# Substitutions in a minibinder against mannitol-specific enzyme IIA

The target, the bacterial mannitol-specific phosphotransferase enzyme IIA component: MVFGFLKKNNTQNKNGEIIKESMIVVDAKVRDKFEAIKMAGEILVKEGYVEPEYIDAMFERERMLSTYIGNFIAIPHGVGESKKYIKKTGLSVIHVSDGVDFGDNNIVYLVIGIAALGDEHLNILANIATLFENEEKVKKLIQNPSRKEIFDFLNGRI

The starting binder, a 63-residue miniprotein: MSATTRRELDEHAAIAGVTPEDFMRAVAGILAEVPPEDRDNVLLTIILRSKIEALKEVRRRAQ

Backbone model:
Amino acid sequence: MVFGFLKKNNTQNKNGEIIKESMIVVDAKVRDKFEAIKMAGEILVKEGYVEPEYIDAMFERERMLSTYIGNFIAIPHGVGESKKYIKKTGLSVIHVSDGVDFGDNNIVYLVIGIAALGDEHLNILANIATLFENEEKVKKLIQNPSRKEIFDFLNGRI
Amino acid sequence: MSATTRRELDEHAAIAGVTPEDFMRAVAGILAEVPPEDRDNVLLTIILRSKIEALKEVRRRAQ
């Protein structure tokens, strides 16, 4: 199931609020995973998706068990009590050009910050994993991508 | 735990080369240190990571 399908089911053009090219950053450089998570959370704050307290909640969640899910991606999100800080459902994406270690030499090149209202949280996490399940496609994507290429990938177009 | 979720865990244990019992015991150990309200998200992370690793193994075998 791709985000394009959710767009038709939620309301007309709702997926245009969930995935926005303007919330994708390419060629970021970070010193550790928490810097990458902070960048992803700051985009969500700046664009009005979450309150600033959500960022600390994302750090707390990462400390429980890393949000690295394989294939060079992580899906940082807040602890369950932080749902009160979510104003609308959406994603931010940080492409880290040199990669960043999410623990145990699990190198991440795409850090996907997630804010989800209601009961959509688990479905959004699962849909992202499905989009990124093909290692060879992900390897190709993370090599010098454009914001549009990442946007199209998240929408299931490539 | 739903039957669908249990079936998925059994599949991941087989790919990891451990018994379903040992896999479930390891997962339970991880979740015991997680606040109850966060256990579903942490469990889902474990499941998703395992699914991606399983798909890599299938693709490696299917030359």

The binder lays its third helix across a mixed surface. The target offers nonpolar side chains (Met64, Leu65, Ile69, Leu122, Leu125), a polar cluster (Arg61, His77, His121) and an acidic edge (Glu133, Glu135). All structures and binding outcomes here are computed, not measured. Each trial makes one substitution in the incumbent, the best design so far.

## Trial 1: T45S

Q: Binder Thr45, in helix 3, hydrogen-bonds to target Arg61 and rests against Leu65. Is this binder improved by T45S?

A: It appears not; predicted binding worsens. Serine keeps the hydrogen bond but loses Leu65, and binder Arg49 gives up its hydrogen bonds to the target backbone at Ser66 and Tyr68. Threonine's methyl group probably supplies useful nonpolar contact.

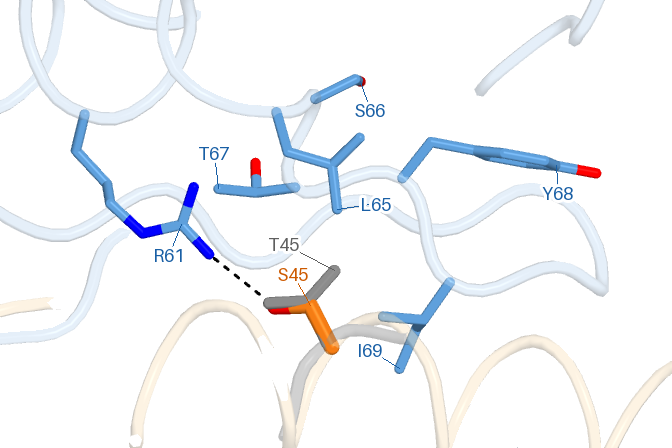
T45S near target Arg61, Leu65 and Tyr68, with the old side chain gray, the new one orange and target residues blue. The close-ups each come from a single predicted structure, whose polar contacts are dashed; the text follows the consensus of the predictions, so the two can differ.

## Trial 2: K56R

Q: Binder Lys56, in helix 3, forms a salt bridge with target Glu135 and a hydrogen bond with Asn71. Is K56R a neutral change as far as binding goes?

A: Yes, it is predicted to be neutral. Arginine keeps the salt bridge and drops the bond to Asn71, which suggests that bond is dispensable. Lys56 stays.

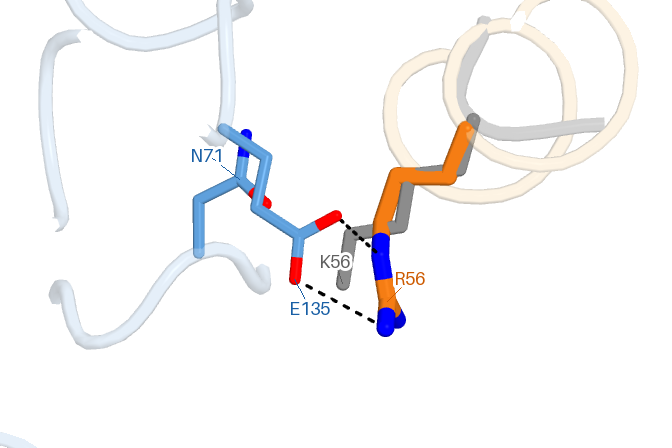
K56R with target Asn71 and Glu135.

## Trial 3: N41D

Q: Binder Asn41, in helix 3, hydrogen-bonds to target His121. Would the N41D variant be a stronger or a weaker candidate for binding?

A: Stronger, the prediction suggests. Aspartate hydrogen-bonds to both His77 and His121 and forms a salt bridge with Arg61. The gain probably comes from one short side chain engaging the whole polar cluster. This variant becomes the incumbent.

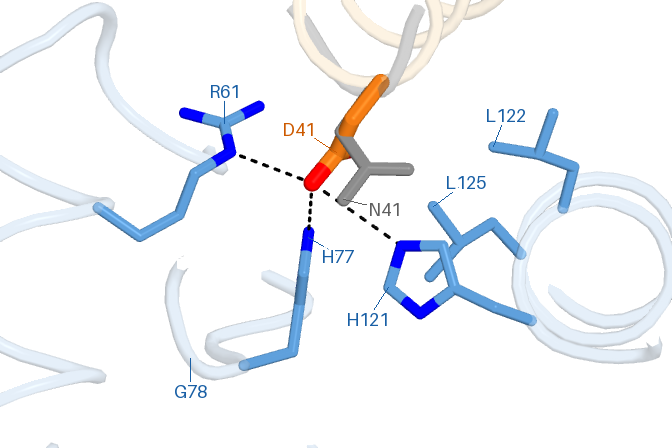
N41D among target Arg61, His77 and His121.

## Trial 4: T45I

Q: I need a binder at least as good as the incumbent. Does T45I, which replaces the threonine touching target Arg61 and Leu65, clear that bar?

A: Yes, it is predicted to match the incumbent. Isoleucine cannot hydrogen-bond to Arg61, but it nestles against target Leu65, Ile69 and Ile75. Extra nonpolar contact seems to offset the lost bond, whereas serine only took contact away. Without a gain, Thr45 stays.

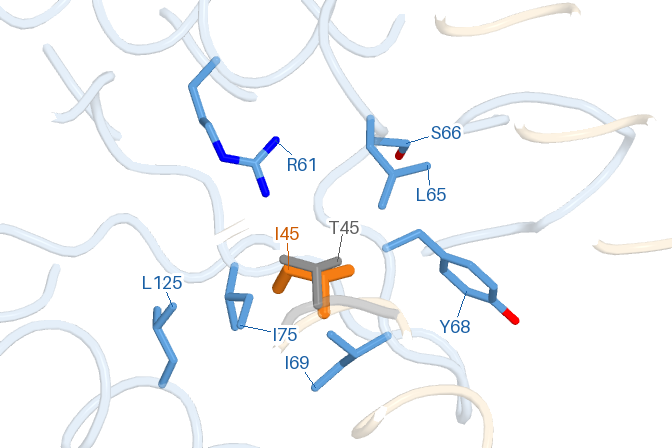
T45I with target Arg61, Leu65, Ile69 and Ile75.

## Trial 5: A3E

Q: Binder Ala3, in helix 1, has no lasting contact with the target. How would you characterise the binding outcome of A3E?

A: Unchanged binding, as modelled. Glutamate also stays clear of the target, so its charge presumably has nothing there to attract or repel. Ala3 is retained.

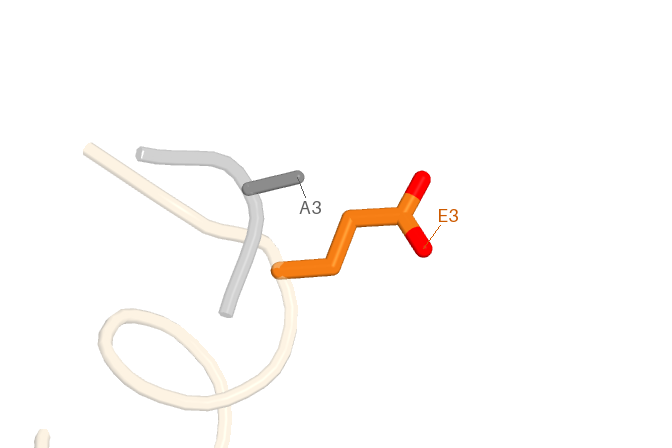
A3E, with no target residue near enough to draw.

## Trial 6: I52K

Q: Binder Ile52, in helix 3, sits against the target loop at Ile69, Gly70 and Asn71. How does I52K look for binding?

A: Very poor; predicted binding deteriorates sharply. Lysine finds no stable contact, and nearby binder Leu55 comes away from target Glu133. A flexible, charged side chain is likely a bad substitute for a compact hydrophobic one against this loop.

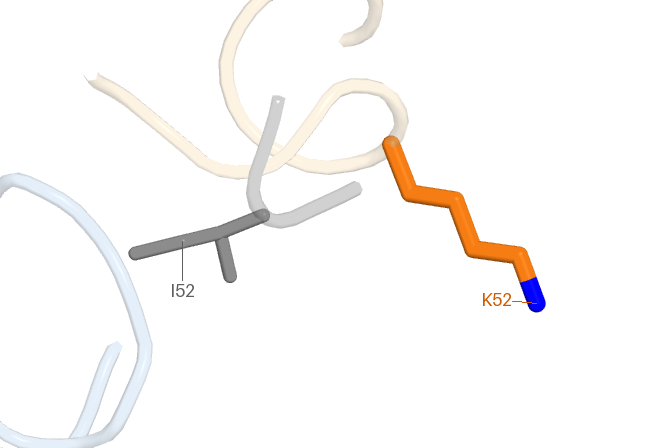
I52K, with the old binder laid onto the new pose and no target residue near enough to draw.

## Trial 7: D10S

Q: Binder Asp10, in helix 1, makes no regular contact with the target. Is this binder improved by D10S?

A: It appears not; predicted binding is about the same. Serine is no more involved in the interface, so removing this charge seems to matter little. The incumbent stands.

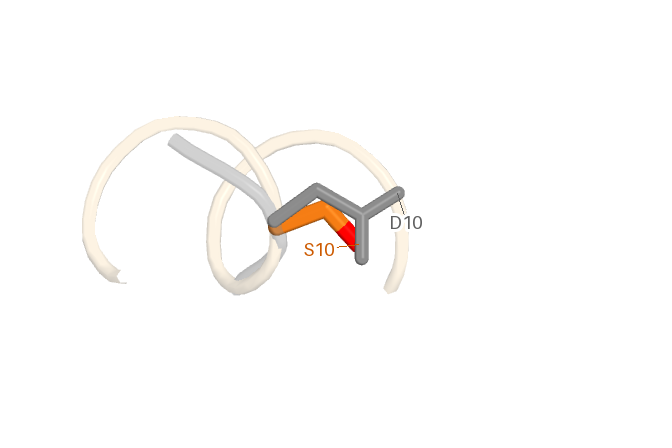
D10S, with no target residue within drawing range.

## Trial 8: R59D

Q: Binder Arg59, near the end of helix 3, only grazes target Glu133 in the incumbent. Is R59D a neutral change for binding?

A: Yes, neutral in the prediction. Aspartate holds no contact with the target. Reversing a charge near glutamates could be costly, but this position is probably too peripheral for that. Arg59 stays.

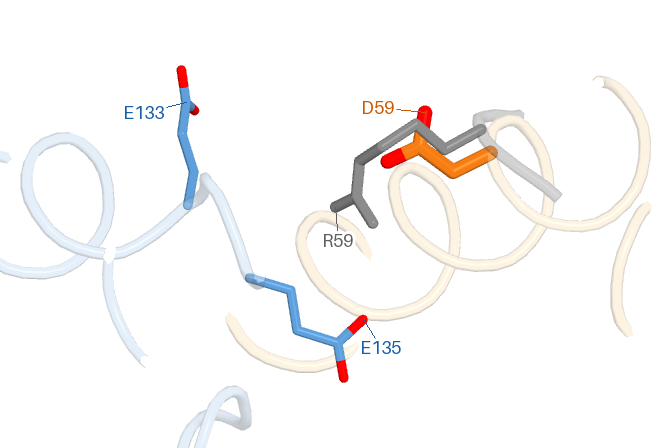
R59D near target Glu133 and Glu135.

## Trial 9: L44I

Q: Binder Leu44, in helix 3, lies against target Leu122 and Leu125. Would the L44I variant be a stronger or a weaker candidate?

A: Weaker, the model suggests. Isoleucine keeps Leu122 but loses Leu125, and binder Asp38 loses its hydrogen bond to the backbone of target Gly80. The two side chains are isomers, so shape is the likely cause: leucine branches farther from the backbone and can span both target leucines.

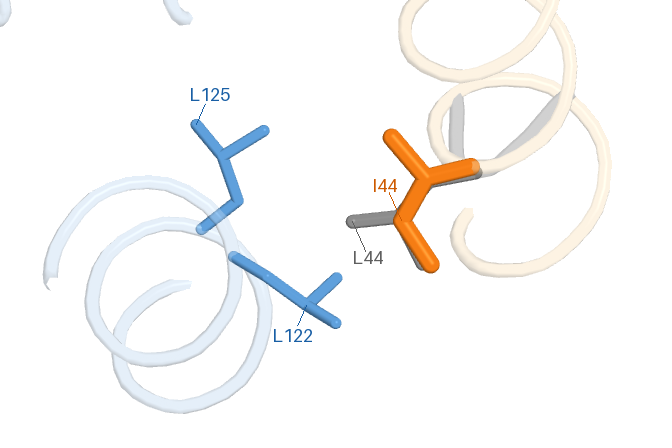
L44I with target Leu122 and Leu125.

## Trial 10: P35L

Q: Binder Pro35, in the loop before helix 3, leans on target Met64. Does the P35L variant at least equal the incumbent?

A: No, it is predicted to fall short. Although larger and hydrophobic, leucine does not keep hold of Met64. Proline's rigid ring may both provide the contact and shape the loop that presents it.

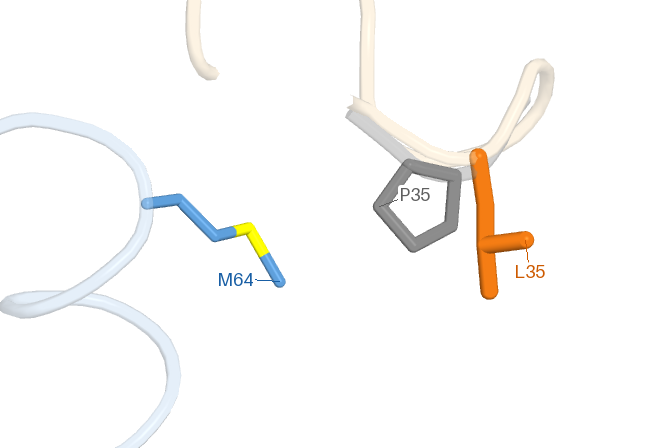
P35L beside target Met64.

## Trial 11: D38Q

Q: Binder Asp38, early in helix 3, touches target Met64 and hydrogen-bonds to the backbone of Gly80. What is the binding outcome of D38Q?

A: Impaired binding, by prediction. Glutamine touches target Met64 and Val79 but misses the Gly80 bond. Aspartate's short carboxylate is probably better placed to accept a hydrogen bond from that backbone than a longer, neutral amide.

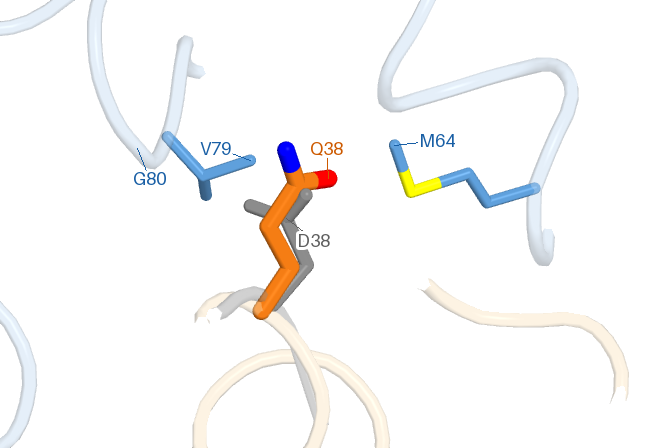
D38Q with target Met64, Val79 and Gly80.

## Trial 12: L55A

Q: Binder Leu55, in helix 3, rests on target Glu133. How does L55A look for binding?

A: Unremarkable, with predicted binding unchanged. Alanine scarcely reaches Glu133, while binder Ile52 now touches it. A leucine against a charged side chain may contribute little to begin with. Leu55 is retained.

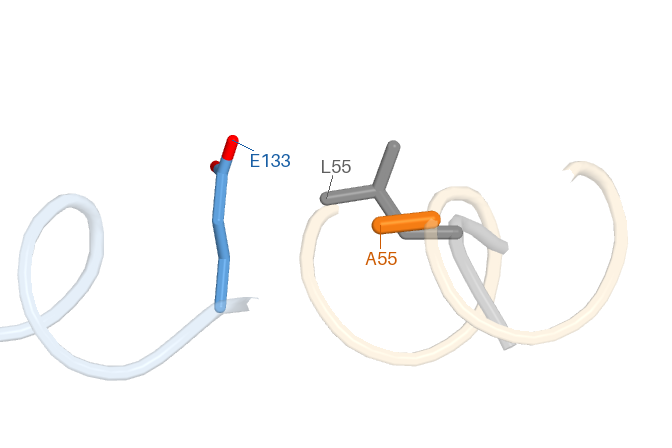
L55A beside target Glu133.

## Trial 13: D41Y

Q: Binder Asp41 ties together target Arg61, His77 and His121. Is this binder improved by D41Y?

A: It appears not; predicted binding is far worse. Tyrosine touches target His77, Val79, His121 and Leu122 and hydrogen-bonds to Lys83, but the salt bridge and both histidine hydrogen bonds vanish. Binder Pro35 also loses target Met64, and binder Leu48 loses Leu125. The ring seems too bulky for the polar cluster and likely unseats its neighbours.

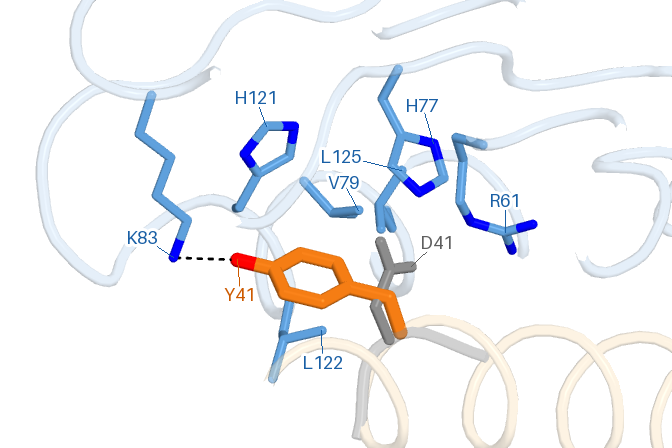
D41Y among target Arg61, His77, Lys83 and His121.

## Trial 14: G29P

Q: Binder Gly29, in helix 2, has no persistent contact with the target. Is G29P a neutral change as far as binding goes?

A: No, it is predicted to be highly beneficial. Proline stays out of the interface too, yet helix 1 joins it: binder Thr4 touches target Leu122 and hydrogen-bonds to Asn123, and binder Glu8 meets Ala126. Proline restricts the backbone and often bends helices, so it may adjust the fold and bring helix 1 into reach, though the contacts do not show how. This variant, carrying N41D and G29P, becomes the incumbent.

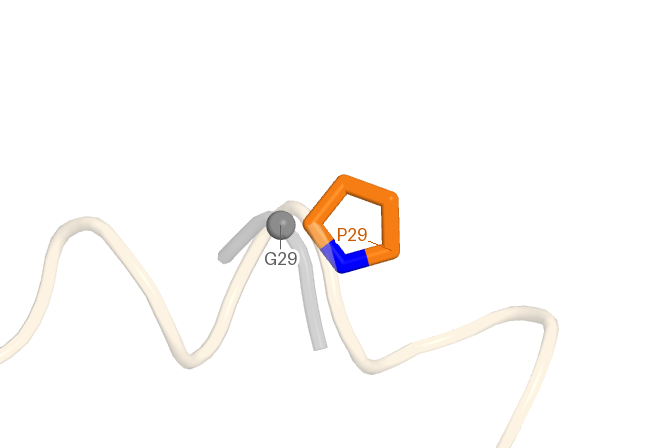
G29P, with no target residue close enough to show.

## Trial 15: D41N

Q: In the new incumbent, binder Asp41 still forms a salt bridge with target Arg61 and hydrogen bonds with His77 and His121. Would the D41N variant be a stronger or a weaker candidate?

A: Neither; it seems equivalent in the prediction. Asparagine now hydrogen-bonds to all three residues, whereas in the starting design it bonded only to His121. Engaging the whole cluster therefore appears to matter more than the charge itself, and with Pro29 present either side chain manages it. Asp41 stays.

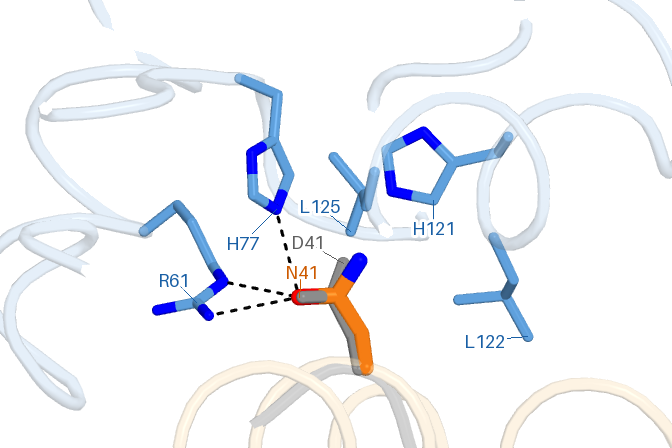
D41N among target Arg61, His77 and His121.

## Trial 16: V34K

Q: Binder Val34, in the loop before helix 3, just brushes target Met64. Is the V34K variant at least as good as the incumbent?

A: Yes, it is predicted to be on a par. Lysine lies against Met64 and hydrogen-bonds to its backbone, but these contacts bring no evident gain, perhaps because they sit at the rim of the interface. Val34 stays.

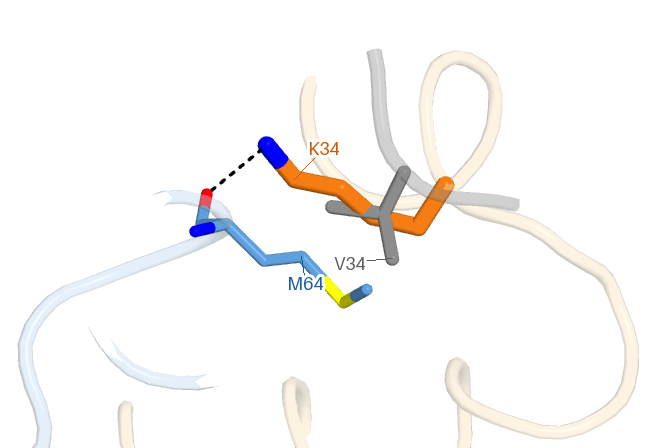
V34K beside target Met64.

## The final design

The best design overall carries N41D and G29P and is predicted to bind far better than the start: MSATTRRELDEHAAIAGVTPEDFMRAVAPILAEVPPEDRDDVLLTIILRSKIEALKEVRRRAQ

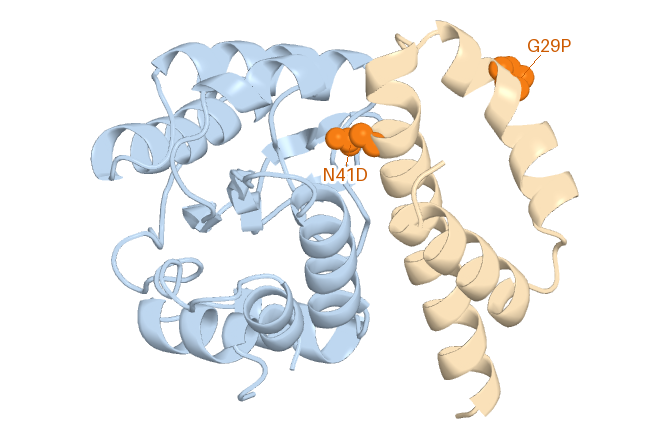
The whole final complex, with the target pale blue, the binder pale orange and the side chains that differ from the start as orange spheres.

## What this target wants from a binder

The predictions favor a helix with well-fitted nonpolar side chains along its middle. Binder position 44 suits leucine, which spans target Leu122 and Leu125. Position 45 needs enough bulk to reach target Leu65, as threonine and isoleucine have, and position 52 suits a hydrophobic residue against the Ile69 loop. Binder Leu48 and Arg49 also sit in this interface but go untested.

At position 41, the predictions favor a short polar side chain that bonds to target Arg61, His77 and His121 together. Aspartate does so with or without Pro29, and asparagine only with it. Nearby, they favor binder Asp38 for the target's Gly80 backbone and binder Pro35 against Met64. Away from the interface they strongly favor Pro29, which comes with added contact between helix 1 and the target's Leu122, Asn123 and Ala126.

Binder positions 3, 10, 34, 55 and 59 tolerate the substitutions tried, and either lysine or arginine at 56 pairs with target Glu135. The changes to avoid, judging by predicted binding, are above all a bulky ring at 41 or lysine at 52, followed by leucine at 35, glutamine at 38, isoleucine at 44 and serine at 45.